Biochemist: The target is a DUF3833 family protein from Novosphingobium, possibly just one domain of it: MAGIFSTRRCARYGLAGLGLAVTAMAFATLPATPARAGTTGGVTATFDPIAFFTGPTVGEGRLRKMFSKARTTHVEGHGVLRADGVLVLDQRVMIAGGKERMRQWELHASSPGHFRGTLTDATGPVTADVAGDRLLIRYTMSGGLKVRQSLTLAPGGQSARNLMKIRKFGMVVATLDEVISKR

The starting minibinder is: MSEDQKKAMLFMKKMLKIQKLLNGDDDDDEEGLKRMMKFFKRAFNNPKFSAKDMMKQFQKQFQ

Structural biologist: Every structure here is computed, and each verdict on binding comes from assessing a predicted interface rather than from measurement.

Biochemist: Gly32→Ser with Met36→Phe, both in the binder's second helix: good idea or bad idea for binding?

Structural biologist: Bad idea; predicted binding drops. Ser32 leans on target Phe67, which the glycine only grazed, and Phe36 meets that ring as the methionine did. But the binder shifts, parting its Phe39 from target Phe67 and its Phe58 from target Met171. The extra bulk may crowd this spot, though either mutation could be responsible.

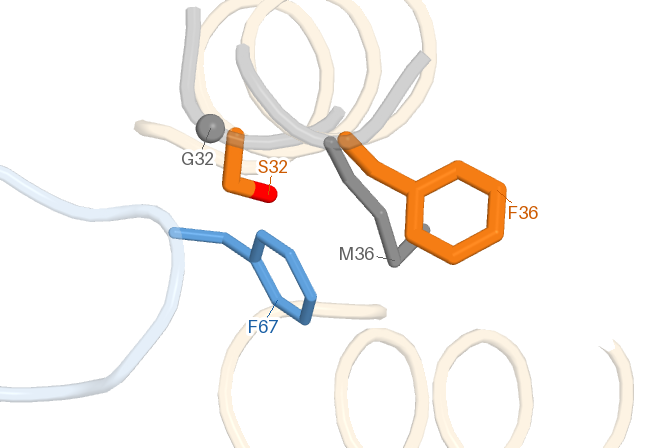
Met36→Phe and Gly32→Ser beside target Phe67, with the old binder laid onto the new pose, old side chains gray, new ones orange and target residues blue. The close-ups each come from a single predicted structure, whose polar contacts are dashed; the text follows the consensus of the predictions, so the two can differ.

Biochemist: Would Asn23→Phe, in the first helix, plus Met36→Phe count as affinity-maturing?

Structural biologist: No, predicted affinity erodes sharply. Asn23 only brushed target Lys65, and Phe23 merely skims the stretch from Lys65 to Ser68. Phe36 still meets target Phe67, but the binder moves, costing its Met15 and Ile18 their hold on target Met66. Both losing designs contain Phe36, which makes it a suspect.

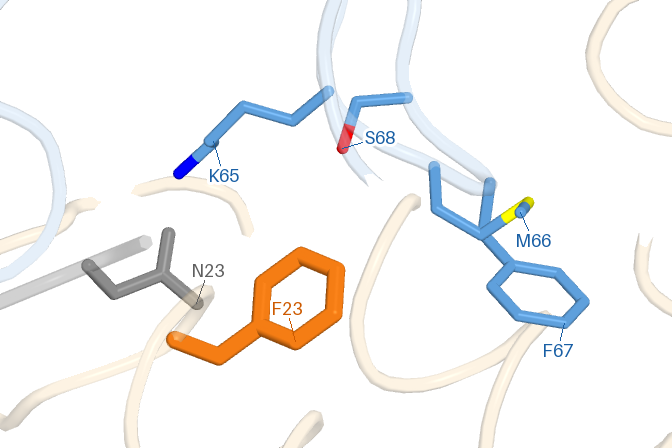
Asn23→Phe near target Lys65, Met66, Phe67 and Ser68, with the old binder laid onto the new pose.

Biochemist: Do Glu31→Lys and Phe62→Glu leave affinity intact?

Structural biologist: No, modelled affinity falls steeply. Phe62, at the end of the third helix, lies across target Arg64 to Met66 and Val172 to Thr175. Glutamate forms a salt bridge with Arg64 but retains packing only against Met66. Lys31 gives up a faint contact with target Phe67. A charge pair probably cannot replace so much covered surface.

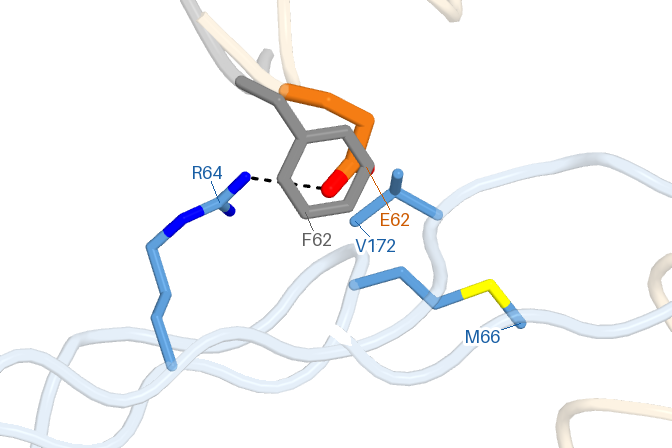
Phe62→Glu with target Arg64, Met66 and Val172, the old binder overlaid on the new pose.

Biochemist: Do Arg35→Tyr and Phe62→Thr disrupt association with the target?

Structural biologist: Yes, severely, in the prediction. Tyr35 rests against target Phe67 as the arginine did, but little Thr62 reaches only target Met66. Binder Met15 and Ile18 slide from Met66 onto Phe67. Losing the large ring seems the likelier cause.

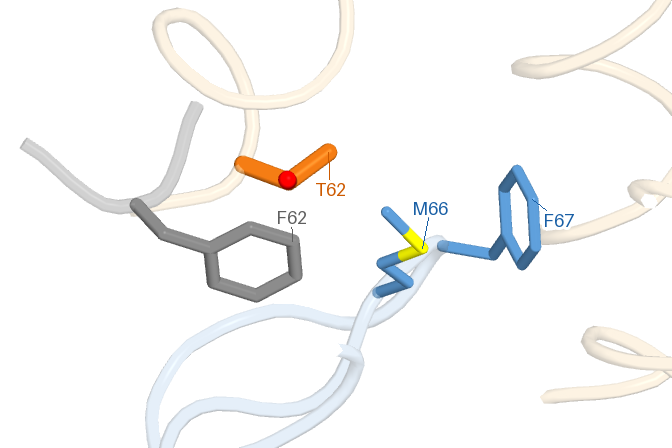
Phe62→Thr with target Met66 and Phe67, the old binder overlaid on the new pose.

Biochemist: Weaker or stronger: the binder with Met36→Tyr and Phe62→Met?

Structural biologist: Much weaker, by prediction. Met62 keeps target Met66 and Val172 to Ala174 but lets go of Arg64, Lys65 and Thr175. Tyr36 stays against target Phe67, whose backbone loses its hydrogen bond from binder Gln61. Being hydrophobic may not suffice at position 62, although the ring at 36 could share the blame.

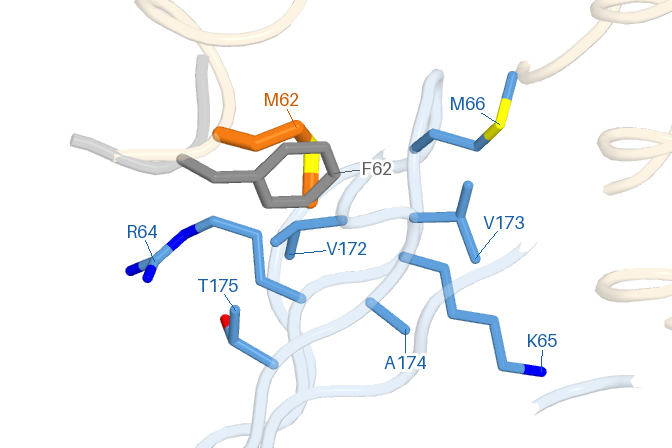
Phe62→Met among target Arg64 to Met66 and Val172 to Thr175, the old binder overlaid on the new pose.

Biochemist: Rate Gly32→Phe with Gln59→Phe: helps, hurts or neutral?

Structural biologist: About neutral for predicted binding. Phe32 settles against target Phe67, while position 59 trades a hydrogen bond to the backbone of target Val172 for packing against Met171. As the binder repositions, its Phe11 leaves Met171. Gains and losses appear to cancel, so the starting design remains the parent sequence.

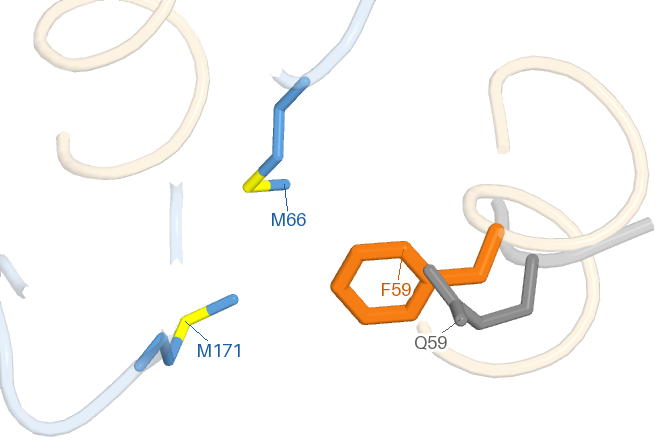
Gln59→Phe with target Met66 and Met171, the old binder overlaid on the new pose.

Biochemist: Is Phe11→Met with Phe58→Leu a good idea for binding?

Structural biologist: No, computed binding declines. Met11, in the first helix, preserves the contact with target Met171. In the third helix, Phe58 spanned target Met66, Phe67 and Met171, whereas leucine touches only Phe67. The smaller side chain plausibly underfills that space.

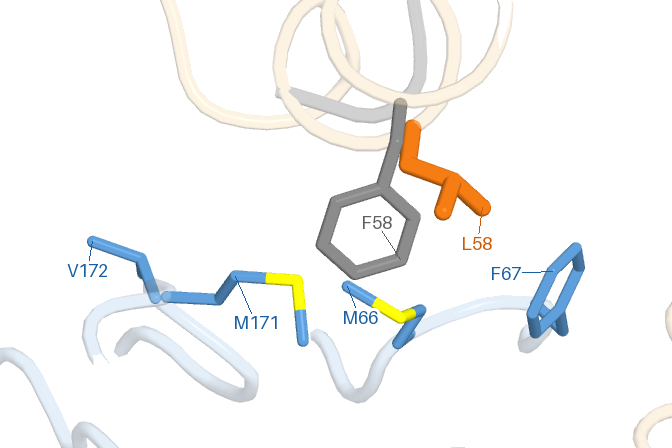
Phe58→Leu with target Met66, Phe67, Met171 and Val172.

Biochemist: Would Arg35→Ala with Phe62→Tyr mature affinity?

Structural biologist: No, expected affinity drops a long way. Ala35 still touches target Phe67, but Tyr62 abandons the phenylalanine's site for Phe67 too. Binder Gln59 and Gln61 lose their hydrogen bonds to the target backbone. The site may not accommodate even an added hydroxyl, though the shortened residue 35 could contribute.

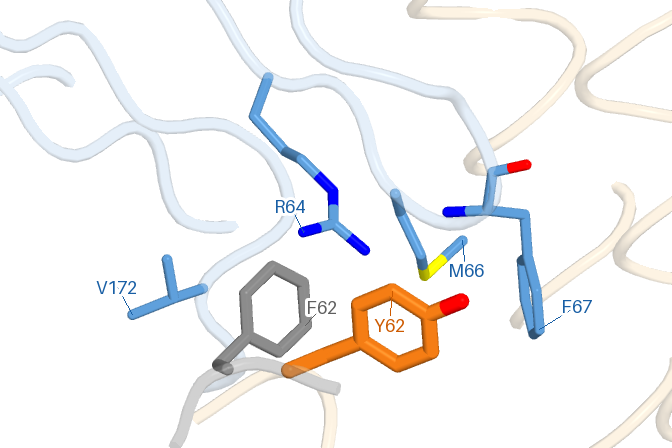
Phe62→Tyr with target Arg64, Met66, Phe67 and Val172, the old binder overlaid on the new pose.

Biochemist: Does affinity stay intact with Asn23→Phe and Gly32→Ser together?

Structural biologist: Predicted affinity actually increases, and this becomes the parent sequence. Phe23 now nestles against target Lys65 and Ser68, while Ser32 lightly brushes Met66 and Phe67. In the adjusted pose, binder Gln19 reaches target Met66 as binder Met15 leaves it, and binder Asp28 hydrogen-bonds to target Ser68. Each mutation fared badly alongside Phe36, which suggests that ring was the obstacle.

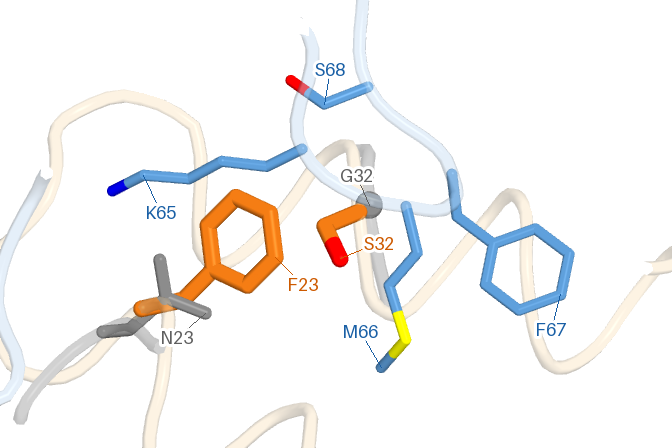
Asn23→Phe and Gly32→Ser beside target Lys65, Met66, Phe67 and Ser68, the old binder overlaid on the new pose.

Biochemist: Do Ile18→Leu and Met36→Gln disrupt association?

Structural biologist: Yes, predicted association suffers badly. In the parent sequence, Ile18 sits among target Met66, Lys168, Phe169 and Val173, and Met36 lies against target Phe67. The mutant yields no reliable bound arrangement, so its contacts cannot explain the result. Altered branching at 18 or added polarity at 36 might each matter.

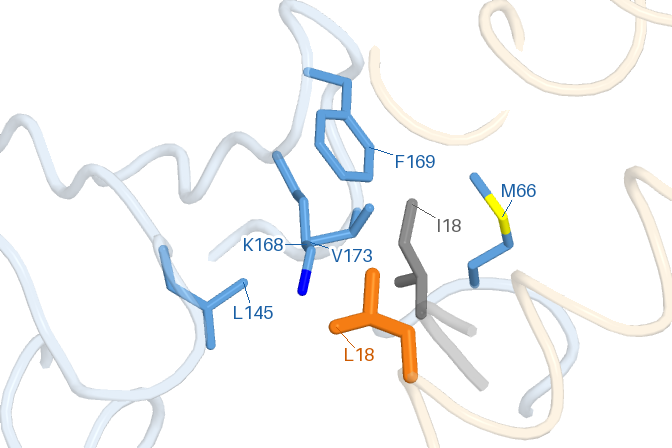
Ile18→Leu with target Met66, Leu145, Lys168, Phe169 and Val173.

Biochemist: With Lys17→Glu and Asp27→Glu, is the binder weaker or stronger?

Structural biologist: Stronger, as modelled, and both mutations join the parent sequence. Lys17, in the first helix, had no stable partner; Glu17 forms a salt bridge with target Lys168 and lies against Phe169. In the binder's loop, Asp27 scarcely reached target Arg71 and Gly97, whereas the longer Glu27 pairs with the arginine and touches the glycine. Both suit their positive neighbours, but their shares cannot be separated.

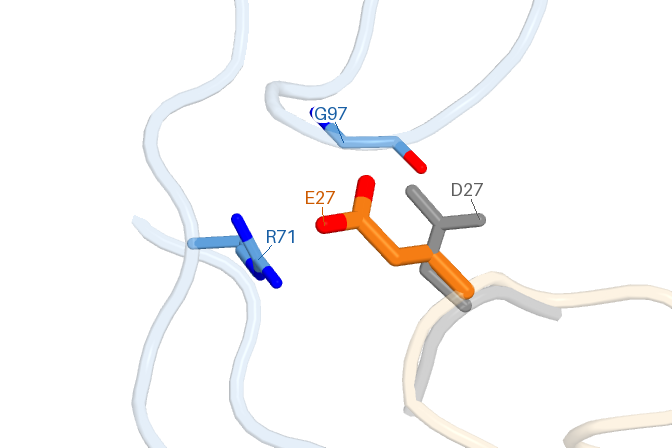
Asp27→Glu with target Arg71 and Gly97.

Biochemist: How do you rate Met36→Phe with Met55→Lys?

Structural biologist: The pair hurts predicted binding greatly. Lys55 gains a contact with target Met171 that the methionine lacked, and Phe36 stays on target Phe67. However, the binder shifts and its Glu27 detaches from target Arg71 and Gly97. A rigid ring at 36 may be forcing a poorer fit.

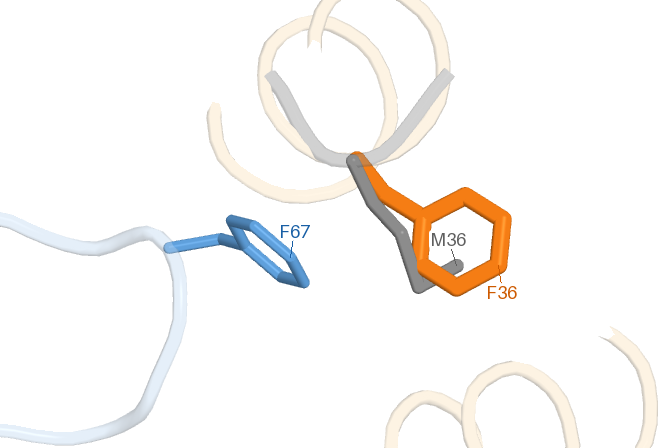
Met36→Phe against target Phe67, the old binder overlaid on the new pose.

Biochemist: Good idea or bad: Met36→Phe with Phe39→Met, which swaps two side chains in the second helix?

Structural biologist: Bad idea; predicted binding plunges. Both still touch target Phe67, yet binder Glu27 loses target Arg71, binder Phe58 loses target Met171, and binder Gln61 loses its hydrogen bond to the target backbone. Placement of the ring apparently matters, even with composition unchanged.

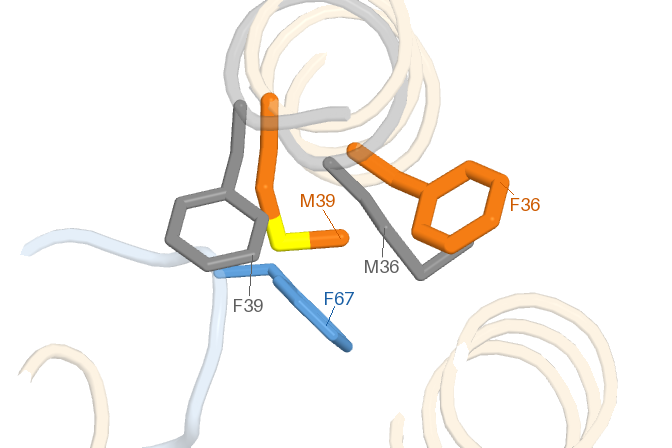
Met36→Phe and Phe39→Met around target Phe67, the old binder overlaid on the new pose.

Biochemist: Is Gln19→His with Met36→Phe an affinity-maturing change?

Structural biologist: No, it erodes computed affinity. His19 hardly reaches target Met66, which the glutamine pressed against, while Phe36 remains on target Phe67. Binder Ser32 gains hydrogen bonds to the backbone of both, but these apparently fail to compensate as binder Glu27 again leaves target Arg71.

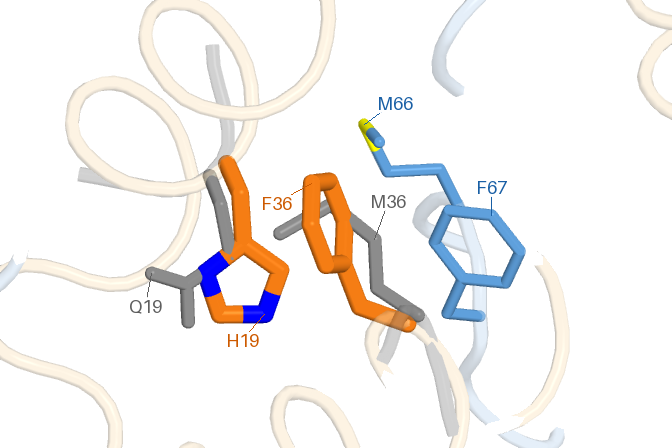
Met36→Phe and Gln19→His with target Met66 and Phe67, the old binder overlaid on the new pose.

Biochemist: Do Asp28→Glu and Phe39→Arg leave affinity intact?

Structural biologist: No, predicted affinity falls heavily. Glu28 keeps the aspartate's hydrogen bond to target Ser68 and salt bridge with Arg71, and adds packing against that arginine, but binder Glu27 loses its own bridge there. Arg39 finds no lasting partner where phenylalanine met target Phe67. Both the missing ring and competition for Arg71 are plausible causes.

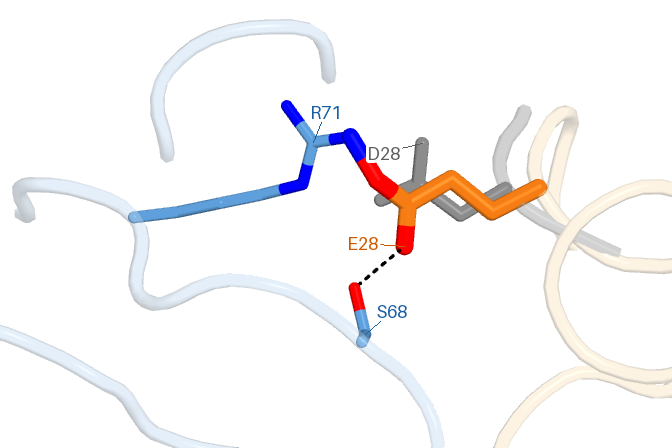
Asp28→Glu with target Ser68 and Arg71, the old binder overlaid on the new pose.

Biochemist: Which design comes out best overall?

Structural biologist: The one carrying Lys17→Glu, Asn23→Phe, Asp27→Glu and Gly32→Ser, which has a confidently modelled interface and is predicted to bind better than the start: MSEDQKKAMLFMKKMLEIQKLLFGDDEDDEESLKRMMKFFKRAFNNPKFSAKDMMKQFQKQFQ

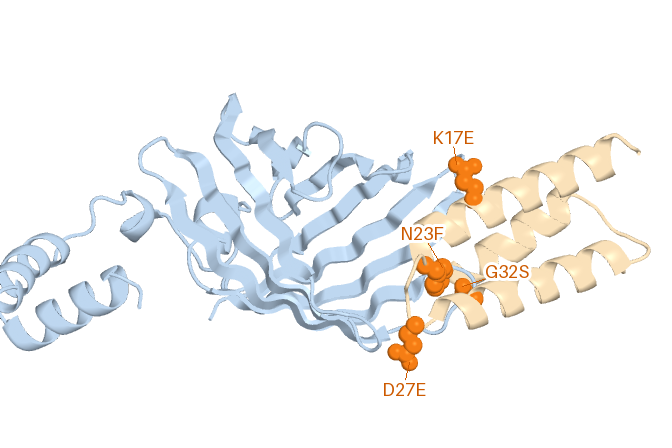
The whole final complex, with the target pale blue, the binder pale orange and side chains that differ from the start as orange spheres.

Biochemist: What does this target want from a binder?

Structural biologist: The predictions favor a closely fitted hydrophobic centre with acidic residues beside it, though paired mutations make each position's role an inference. On the binder, they favor Phe62 across the target strands bearing Arg64 and Val173, Phe58 against target Met66, Phe67 and Met171, and Ile18 between target Met66 and Phe169. Target Phe67 seems best served by flexible Met36 and aromatic Phe39. Binder Phe23, accompanied by Ser32, covers target Lys65 and Ser68, while binder Glu17 pairs with target Lys168, and binder Glu27 and Asp28 with target Arg71.

They disfavor replacing Phe62, even with tyrosine, shrinking Phe58, putting a ring or glutamine at 36, and giving up the ring at 39. New contacts are best weighed against those they displace elsewhere.